# A helical minibinder against an Enterococcus isoprenoid pathway enzyme

A helical surface that mixes aliphatic side chains and a tryptophan with glutamines and backbone carbonyls poses a double problem: a binder must cover the greasy parts without stranding the polar ones. The site studied here lay on 2-C-methyl-D-erythritol 2,4-cyclodiphosphate synthase from Enterococcus. All structures were computed, and the binding outcomes were predictions drawn from them rather than measurements.

Target sequence: MLRIGQGYDLHPLVLHRPLILGGVTLSHPKKLGLAGVTDGDCLTHAIIDAILGAAGLGDIGQMFPATDETVQNANSTHLLATVLQKAWSLGFTIHNIDCTILAEQPKLADSIPKMRQVLCEICQLEENLLSIKATTMEHLGPVGRNEAIAALAVTLLENNSKEAIR

Starting binder: NREERIRELLEQMKEVKEEMGIVQAAYEEVKKGDDEESKEKAQELEYEMMLLELRFARLQHKLRQVINQ

This is the structural model for those sequences.
Amino acid sequence: MLRIGQGYDLHPLVLHRPLILGGVTLSHPKKLGLAGVTDGDCLTHAIIDAILGAAGLGDIGQMFPATDETVQNANSTHLLATVLQKAWSLGFTIHNIDCTILAEQPKLADSIPKMRQVLCEICQLEENLLSIKATTMEHLGPVGRNEAIAALAVTLLENNSKEAIR
Amino acid sequence: NREERIRELLEQMKEVKEEMGIVQAAYEEVKKGDDEESKEKAQELEYEMMLLELRFARLQHKLRQVINQ
């Protein structure tokens, strides 16, 4: 049985926070980083939601409520690891992941290969099975005004186990 | 053959467990330090442990698929 899932996440850009995307720390030309209860890594969060959606397990907020002390300032790659172990335990295999980052700044082209490497290591995927693309918002809206970064992820999962339907 | 595949997966899992023990011992030693260098090394070992745990979980998943074929 094949299943598709998608995730979308947006975090505000603020001063005095590191900029983390796909588990990689980046530099913003205006010294901005992503706000959030966690480390604000919206790309990793979108991937988490895509996996949870395909597996029928709800979303990141249901699995990791903001009221949980372990979620405060959590490393989002550790949250992804928890989600992967859950999905595998239910019999799911990830076929591929396709991502888009929506950001006016910084330029992401030089950082994307490292993000792919980090995320593929965690997801246990060959690098050609995880794609990361970036686009601006043409100076329109909150992303175009450098007020936020957003990410979208889509994944294809497979489960041939009857127990995974539950 | 299926039996050979199971044996290979069990051997890989055993190797991962051994590596996890080595990393855990190194982490326990480094965590005794309180300086910035010790804290950075501890974070690196925590991340390495996470990757090993994922590798072990993925091998368990593959093993379940082979057994249930």

Each candidate carried one change and was compared with the parent sequence, meaning the best design up to that point. The binder met the target through its second helix.

## Around target Trp88

The first candidate, p.Arg64Tyr, replaced a binder arginine that hydrogen-bonded to the backbone of target Trp88. Its predicted grip on the target loosened. The tyrosine only grazed target Glu163. The backbone of binder Leu54 gained a hydrogen bond to target Gln124, but binder Ala57 lost touch with Trp88, and binder His61 lost its bonds to target Phe92 and Thr93. The ring probably could not mimic arginine's flexible donor group, letting the helix shift. Arg64 stayed.

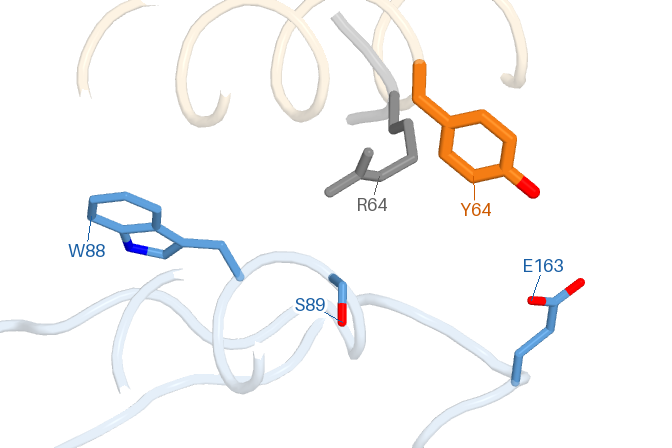
The p.Arg64Tyr change, with the old side chain in gray, the new one in orange, and target Trp88, Ser89 and Glu163 in blue. Throughout, dashed lines are the polar contacts of just the one model drawn; the text counts only contacts that most of the models share.

The change p.Leu54Thr shortened a binder side chain that lay against target Ala81, Leu84, Gln85, Trp88 and Ile122. It was a predicted gain for binding. Threonine kept contact with Trp88 and hydrogen-bonded to Gln85, while binder Met50 newly reached target Thr77. A smaller side chain may have let the helix settle more comfortably. This candidate became the parent sequence.

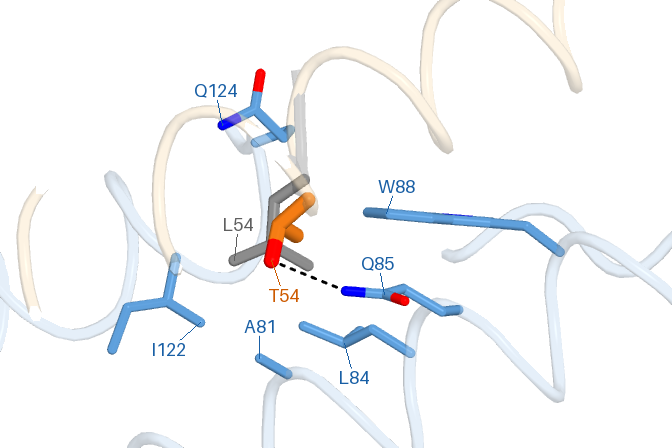
The p.Leu54Thr change among target Ala81, Leu84, Gln85, Trp88, Ile122 and Gln124.

In p.His61Leu, the binder gave up a histidine that rested against target Trp88 and Gly91 and hydrogen-bonded to Thr93 and the backbone of Trp88 and Phe92. With this change, modelled affinity slipped. Leucine still touched Trp88 and Gly91 but made none of the hydrogen bonds, suggesting that this spot needed polar atoms as well as bulk. His61 was retained.

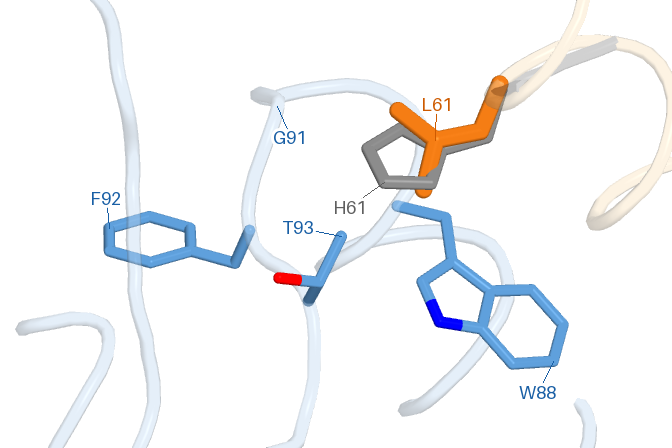
The p.His61Leu change beside target Trp88, Gly91, Phe92 and Thr93.

## Near target His78 and Ile122

Binder Tyr47, the site of p.Tyr47Pro, only brushed target Thr77, His78, Val118 and Ile122. Once the change was made, the binder was expected to grip far more loosely than the parent sequence. It could no longer be placed reliably on the target. Proline lacks a backbone amide hydrogen and tends to kink helices, so it probably distorted the one presenting the binding residues. The change was discarded.

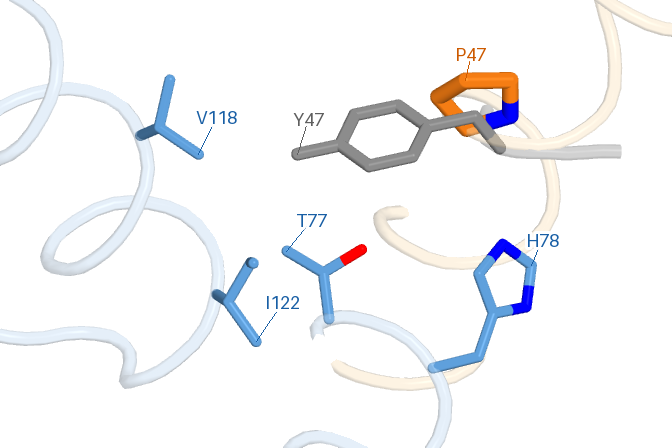
The p.Tyr47Pro variant laid onto the earlier design's pose, near target Thr77, His78, Val118 and Ile122.

## Between target Trp88 and Gln124

The next candidate, p.Arg58Tyr, altered a binder arginine lying against target Trp88 and Gln124. With this change, the computed interaction was reinforced. Tyrosine kept both partners, and binder Arg55 came to rest against Gln124. A flat, rigid ring plausibly suited the neighboring indole and amide better than a mobile chain did. The parent sequence now carried both Thr54 and Tyr58.

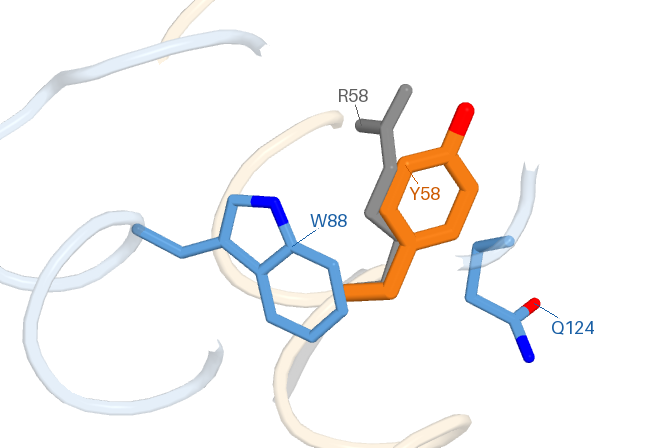
The p.Arg58Tyr change next to target Trp88 and Gln124.

## Alongside target Gln85

With p.Glu53Lys, the charge was reversed on a binder residue that just skimmed target Gln85. The predicted grip neither tightened nor loosened. Lysine made the same marginal contact, so the sign of the charge seemed unimportant. Glu53 stayed.

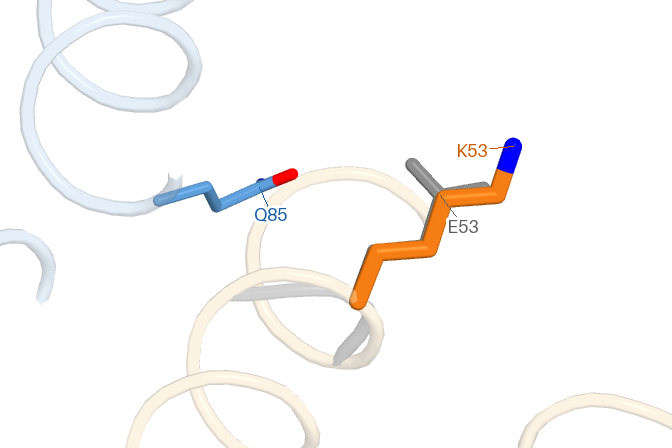
The p.Glu53Lys change near target Gln85.

The change p.Glu53Ile put a branched hydrocarbon in place of that same glutamate at the fringe of Gln85. It was a modelled loss for binding and was dropped. Isoleucine also only skimmed Gln85, so the contacts offered no explanation; a nonpolar group may have been poorly suited to a probably water-exposed spot.

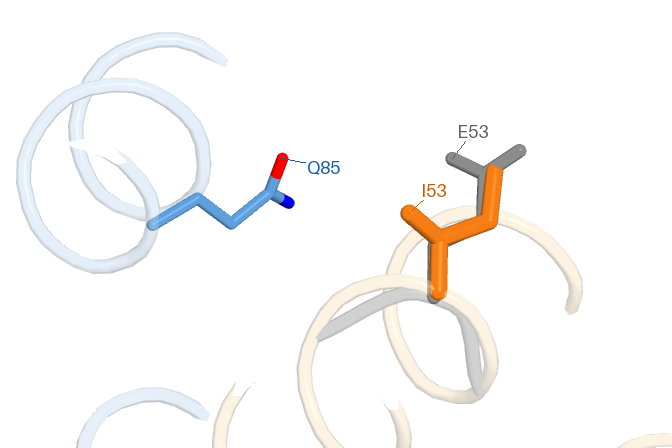
The p.Glu53Ile change near target Gln85.

In p.Glu53Asp, the acidic side chain bordering Gln85 lost one carbon. Here the binder's predicted affinity was preserved. Aspartate touched Gln85 just as lightly, implying that reach mattered little. The parent sequence was unchanged.

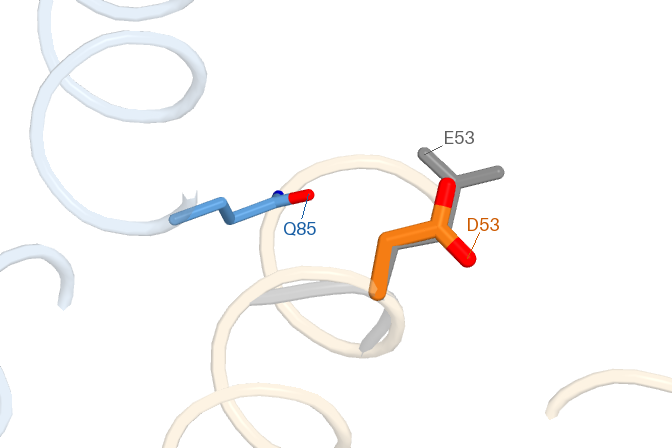
The p.Glu53Asp change near target Gln85.

The candidate p.Thr54Val swapped a hydroxyl for a methyl on the binder threonine, which in the parent sequence touched target Ala81 and Trp88 and hydrogen-bonded to Gln85. Once this was done, the binder was expected to hold on about as tightly as before. Valine contacted target Ala81, Trp88, Ile122 and Gln124, while the Gln85 bond disappeared and binder Arg55 no longer lay against Gln124. Compact, branched shape therefore seemed a likelier source of threonine's earlier gain than its hydrogen bond, although valine's extra contacts may have compensated. Thr54 was kept.

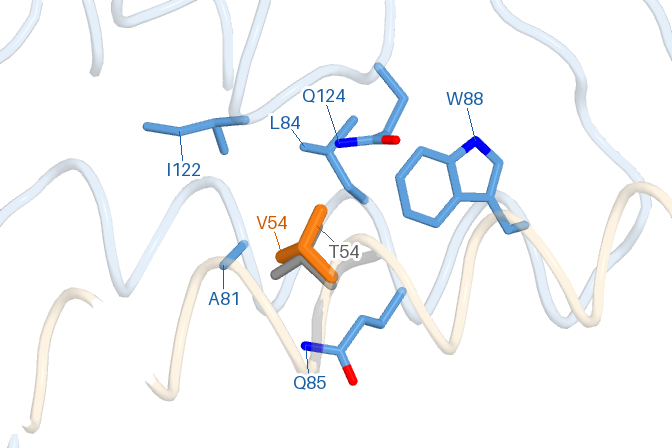
The p.Thr54Val change among target Ala81, Leu84, Gln85, Trp88, Ile122 and Gln124.

## The rim and the chain ends

The change p.Glu46Gln neutralized a binder glutamate that made only glancing contact with target His78. It left the computed interaction undisturbed. Glutamine was equally peripheral, which suggested that no important charge pairing had been present. Glu46 remained.

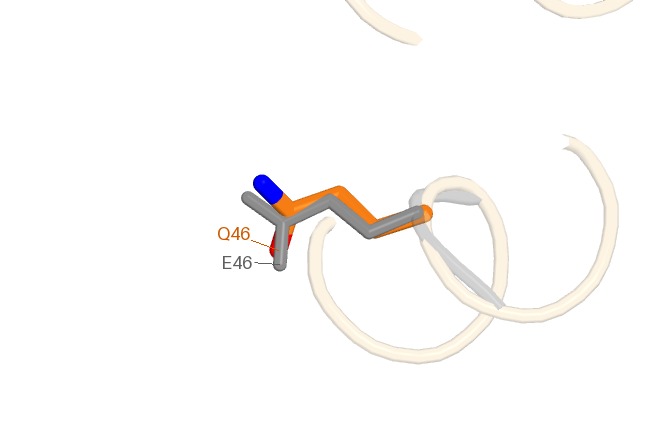
The p.Glu46Gln change, with no target residue close enough to be drawn.

In p.Arg55Ala, the binder lost an arginine that both lay against target Gln124 and hydrogen-bonded to it. The modelled grip was essentially unaltered. Alanine scarcely reached Gln124, so the arginine's contacts apparently added little, perhaps because water could replace them. The parent sequence kept Arg55.

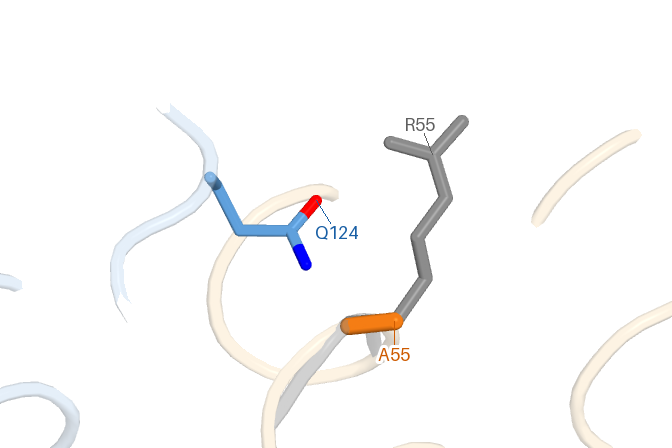
The p.Arg55Ala change beside target Gln124.

The candidate p.Ala57Arg lengthened a small binder residue nestled against target Gln85 and Trp88. It was predicted to be binding-neutral and was not adopted. Arginine had the same two partners, and its added length presumably pointed toward solvent.

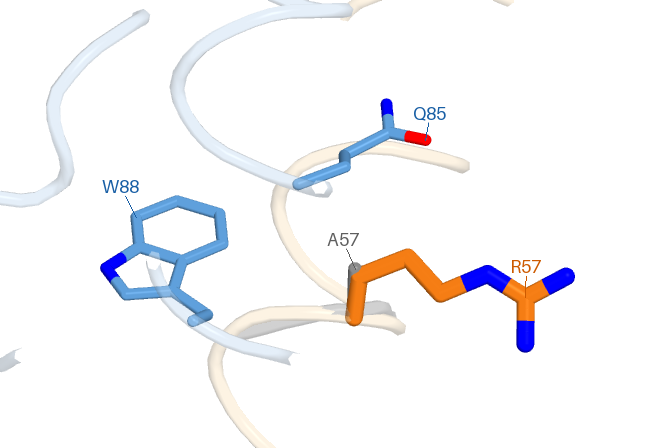
The p.Ala57Arg change beside target Gln85 and Trp88.

Near the binder's C-terminus, p.Ile67Leu exchanged isomers at a helical position with no consistent target contact. With the exchange, computed affinity held level. Leucine likewise stayed clear of the target, which probably explained the indifference. Ile67 remained.

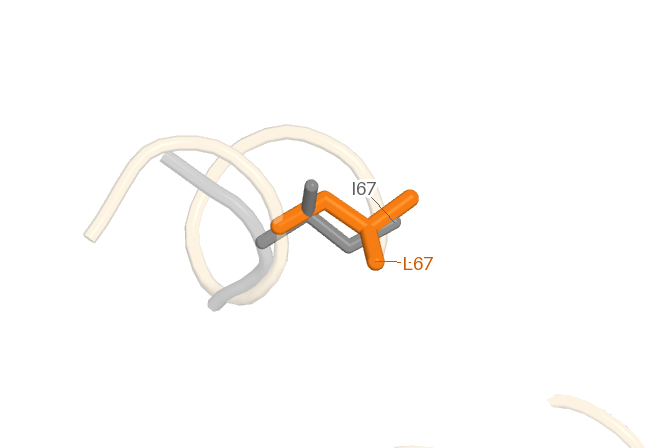
The p.Ile67Leu change, with no target residue near enough to show.

At the opposite end, p.Asn1Ser replaced a binder loop residue that also lacked a lasting partner on the target. Afterward, the binder was expected to grip about as firmly as the parent sequence. Serine found no partner either, as seemed natural for a terminus away from the interface. Asn1 was kept.

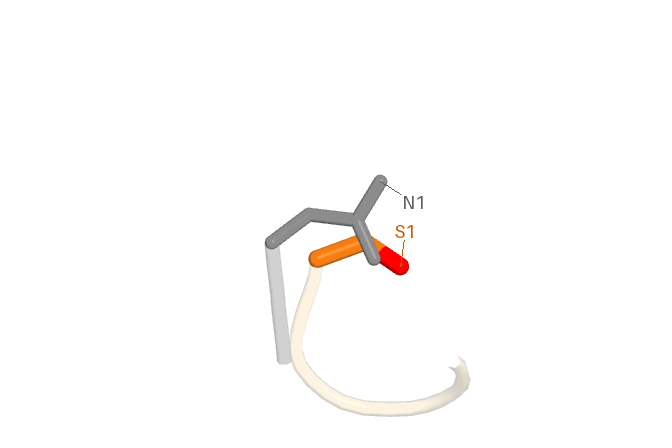
The p.Asn1Ser change, with no target residue within drawing range.

## The Gln85 and Trp88 edge

The change p.Ala57Tyr put an aromatic ring where the binder's alanine met target Gln85 and Trp88. The predicted interaction was unaffected. Like arginine, tyrosine touched the same pair, suggesting room for bulk but no reward for it. Ala57 stayed.

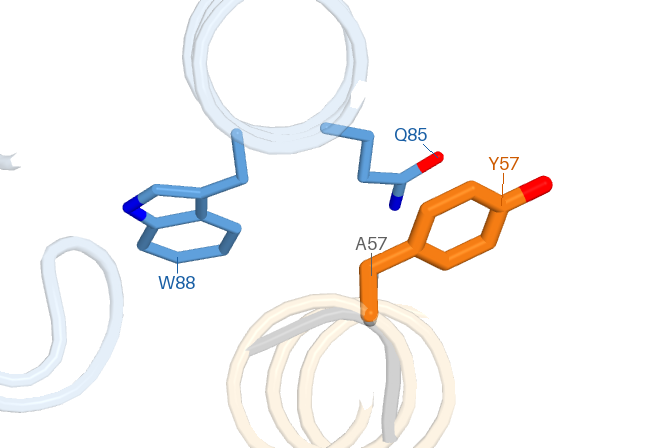
The p.Ala57Tyr change beside target Gln85 and Trp88.

The candidate p.Glu53Leu replaced the binder glutamate that grazed target Gln85. Its modelled grip loosened greatly, and the change was rejected. Leucine grazed Gln85 too, so contacts did not account for the drop. Since leucine favors helices, poor helix formation was an unlikely cause. All three charged residues had been tolerated here and neither aliphatic one had, pointing to a need for polarity.

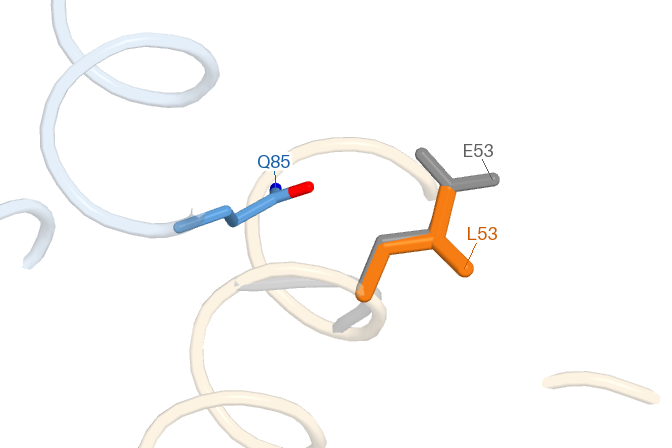
The p.Glu53Leu change near target Gln85.

## The complete interface

The best design was p.Leu54Thr/p.Arg58Tyr. Its predicted binding was far better than that of the starting binder, and its interface was modelled with confidence.

Final binder: NREERIRELLEQMKEVKEEMGIVQAAYEEVKKGDDEESKEKAQELEYEMMLLETRFAYLQHKLRQVINQ

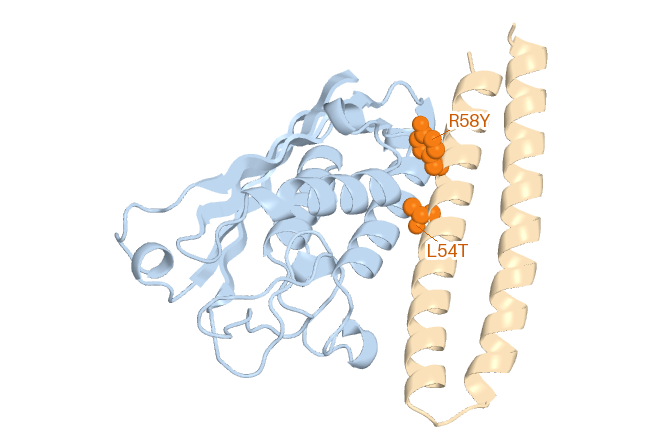
The whole final complex, with the target in pale blue, the binder in pale orange and the changed side chains, Thr54 and Tyr58, as orange spheres.

The predictions favored an unbroken helix laid across target Trp88, with a compact, branched threonine or valine at binder position 54 and tyrosine at 58. They also favored keeping His61 and Arg64 to hydrogen-bond with the target backbone around Trp88. Binder Met50 and Leu51 supplied nonpolar contact around target Ile122, and binder Gln65 bonded to target Thr93, though these three were never varied.

Binder positions 1, 46, 55, 57 and 67 tolerated the changes tried, and position 53 accepted either charge. The predictions argued against proline at 47, aliphatic residues at 53, the larger leucine at 54, and trading the polar anchors for leucine at 61 or tyrosine at 64.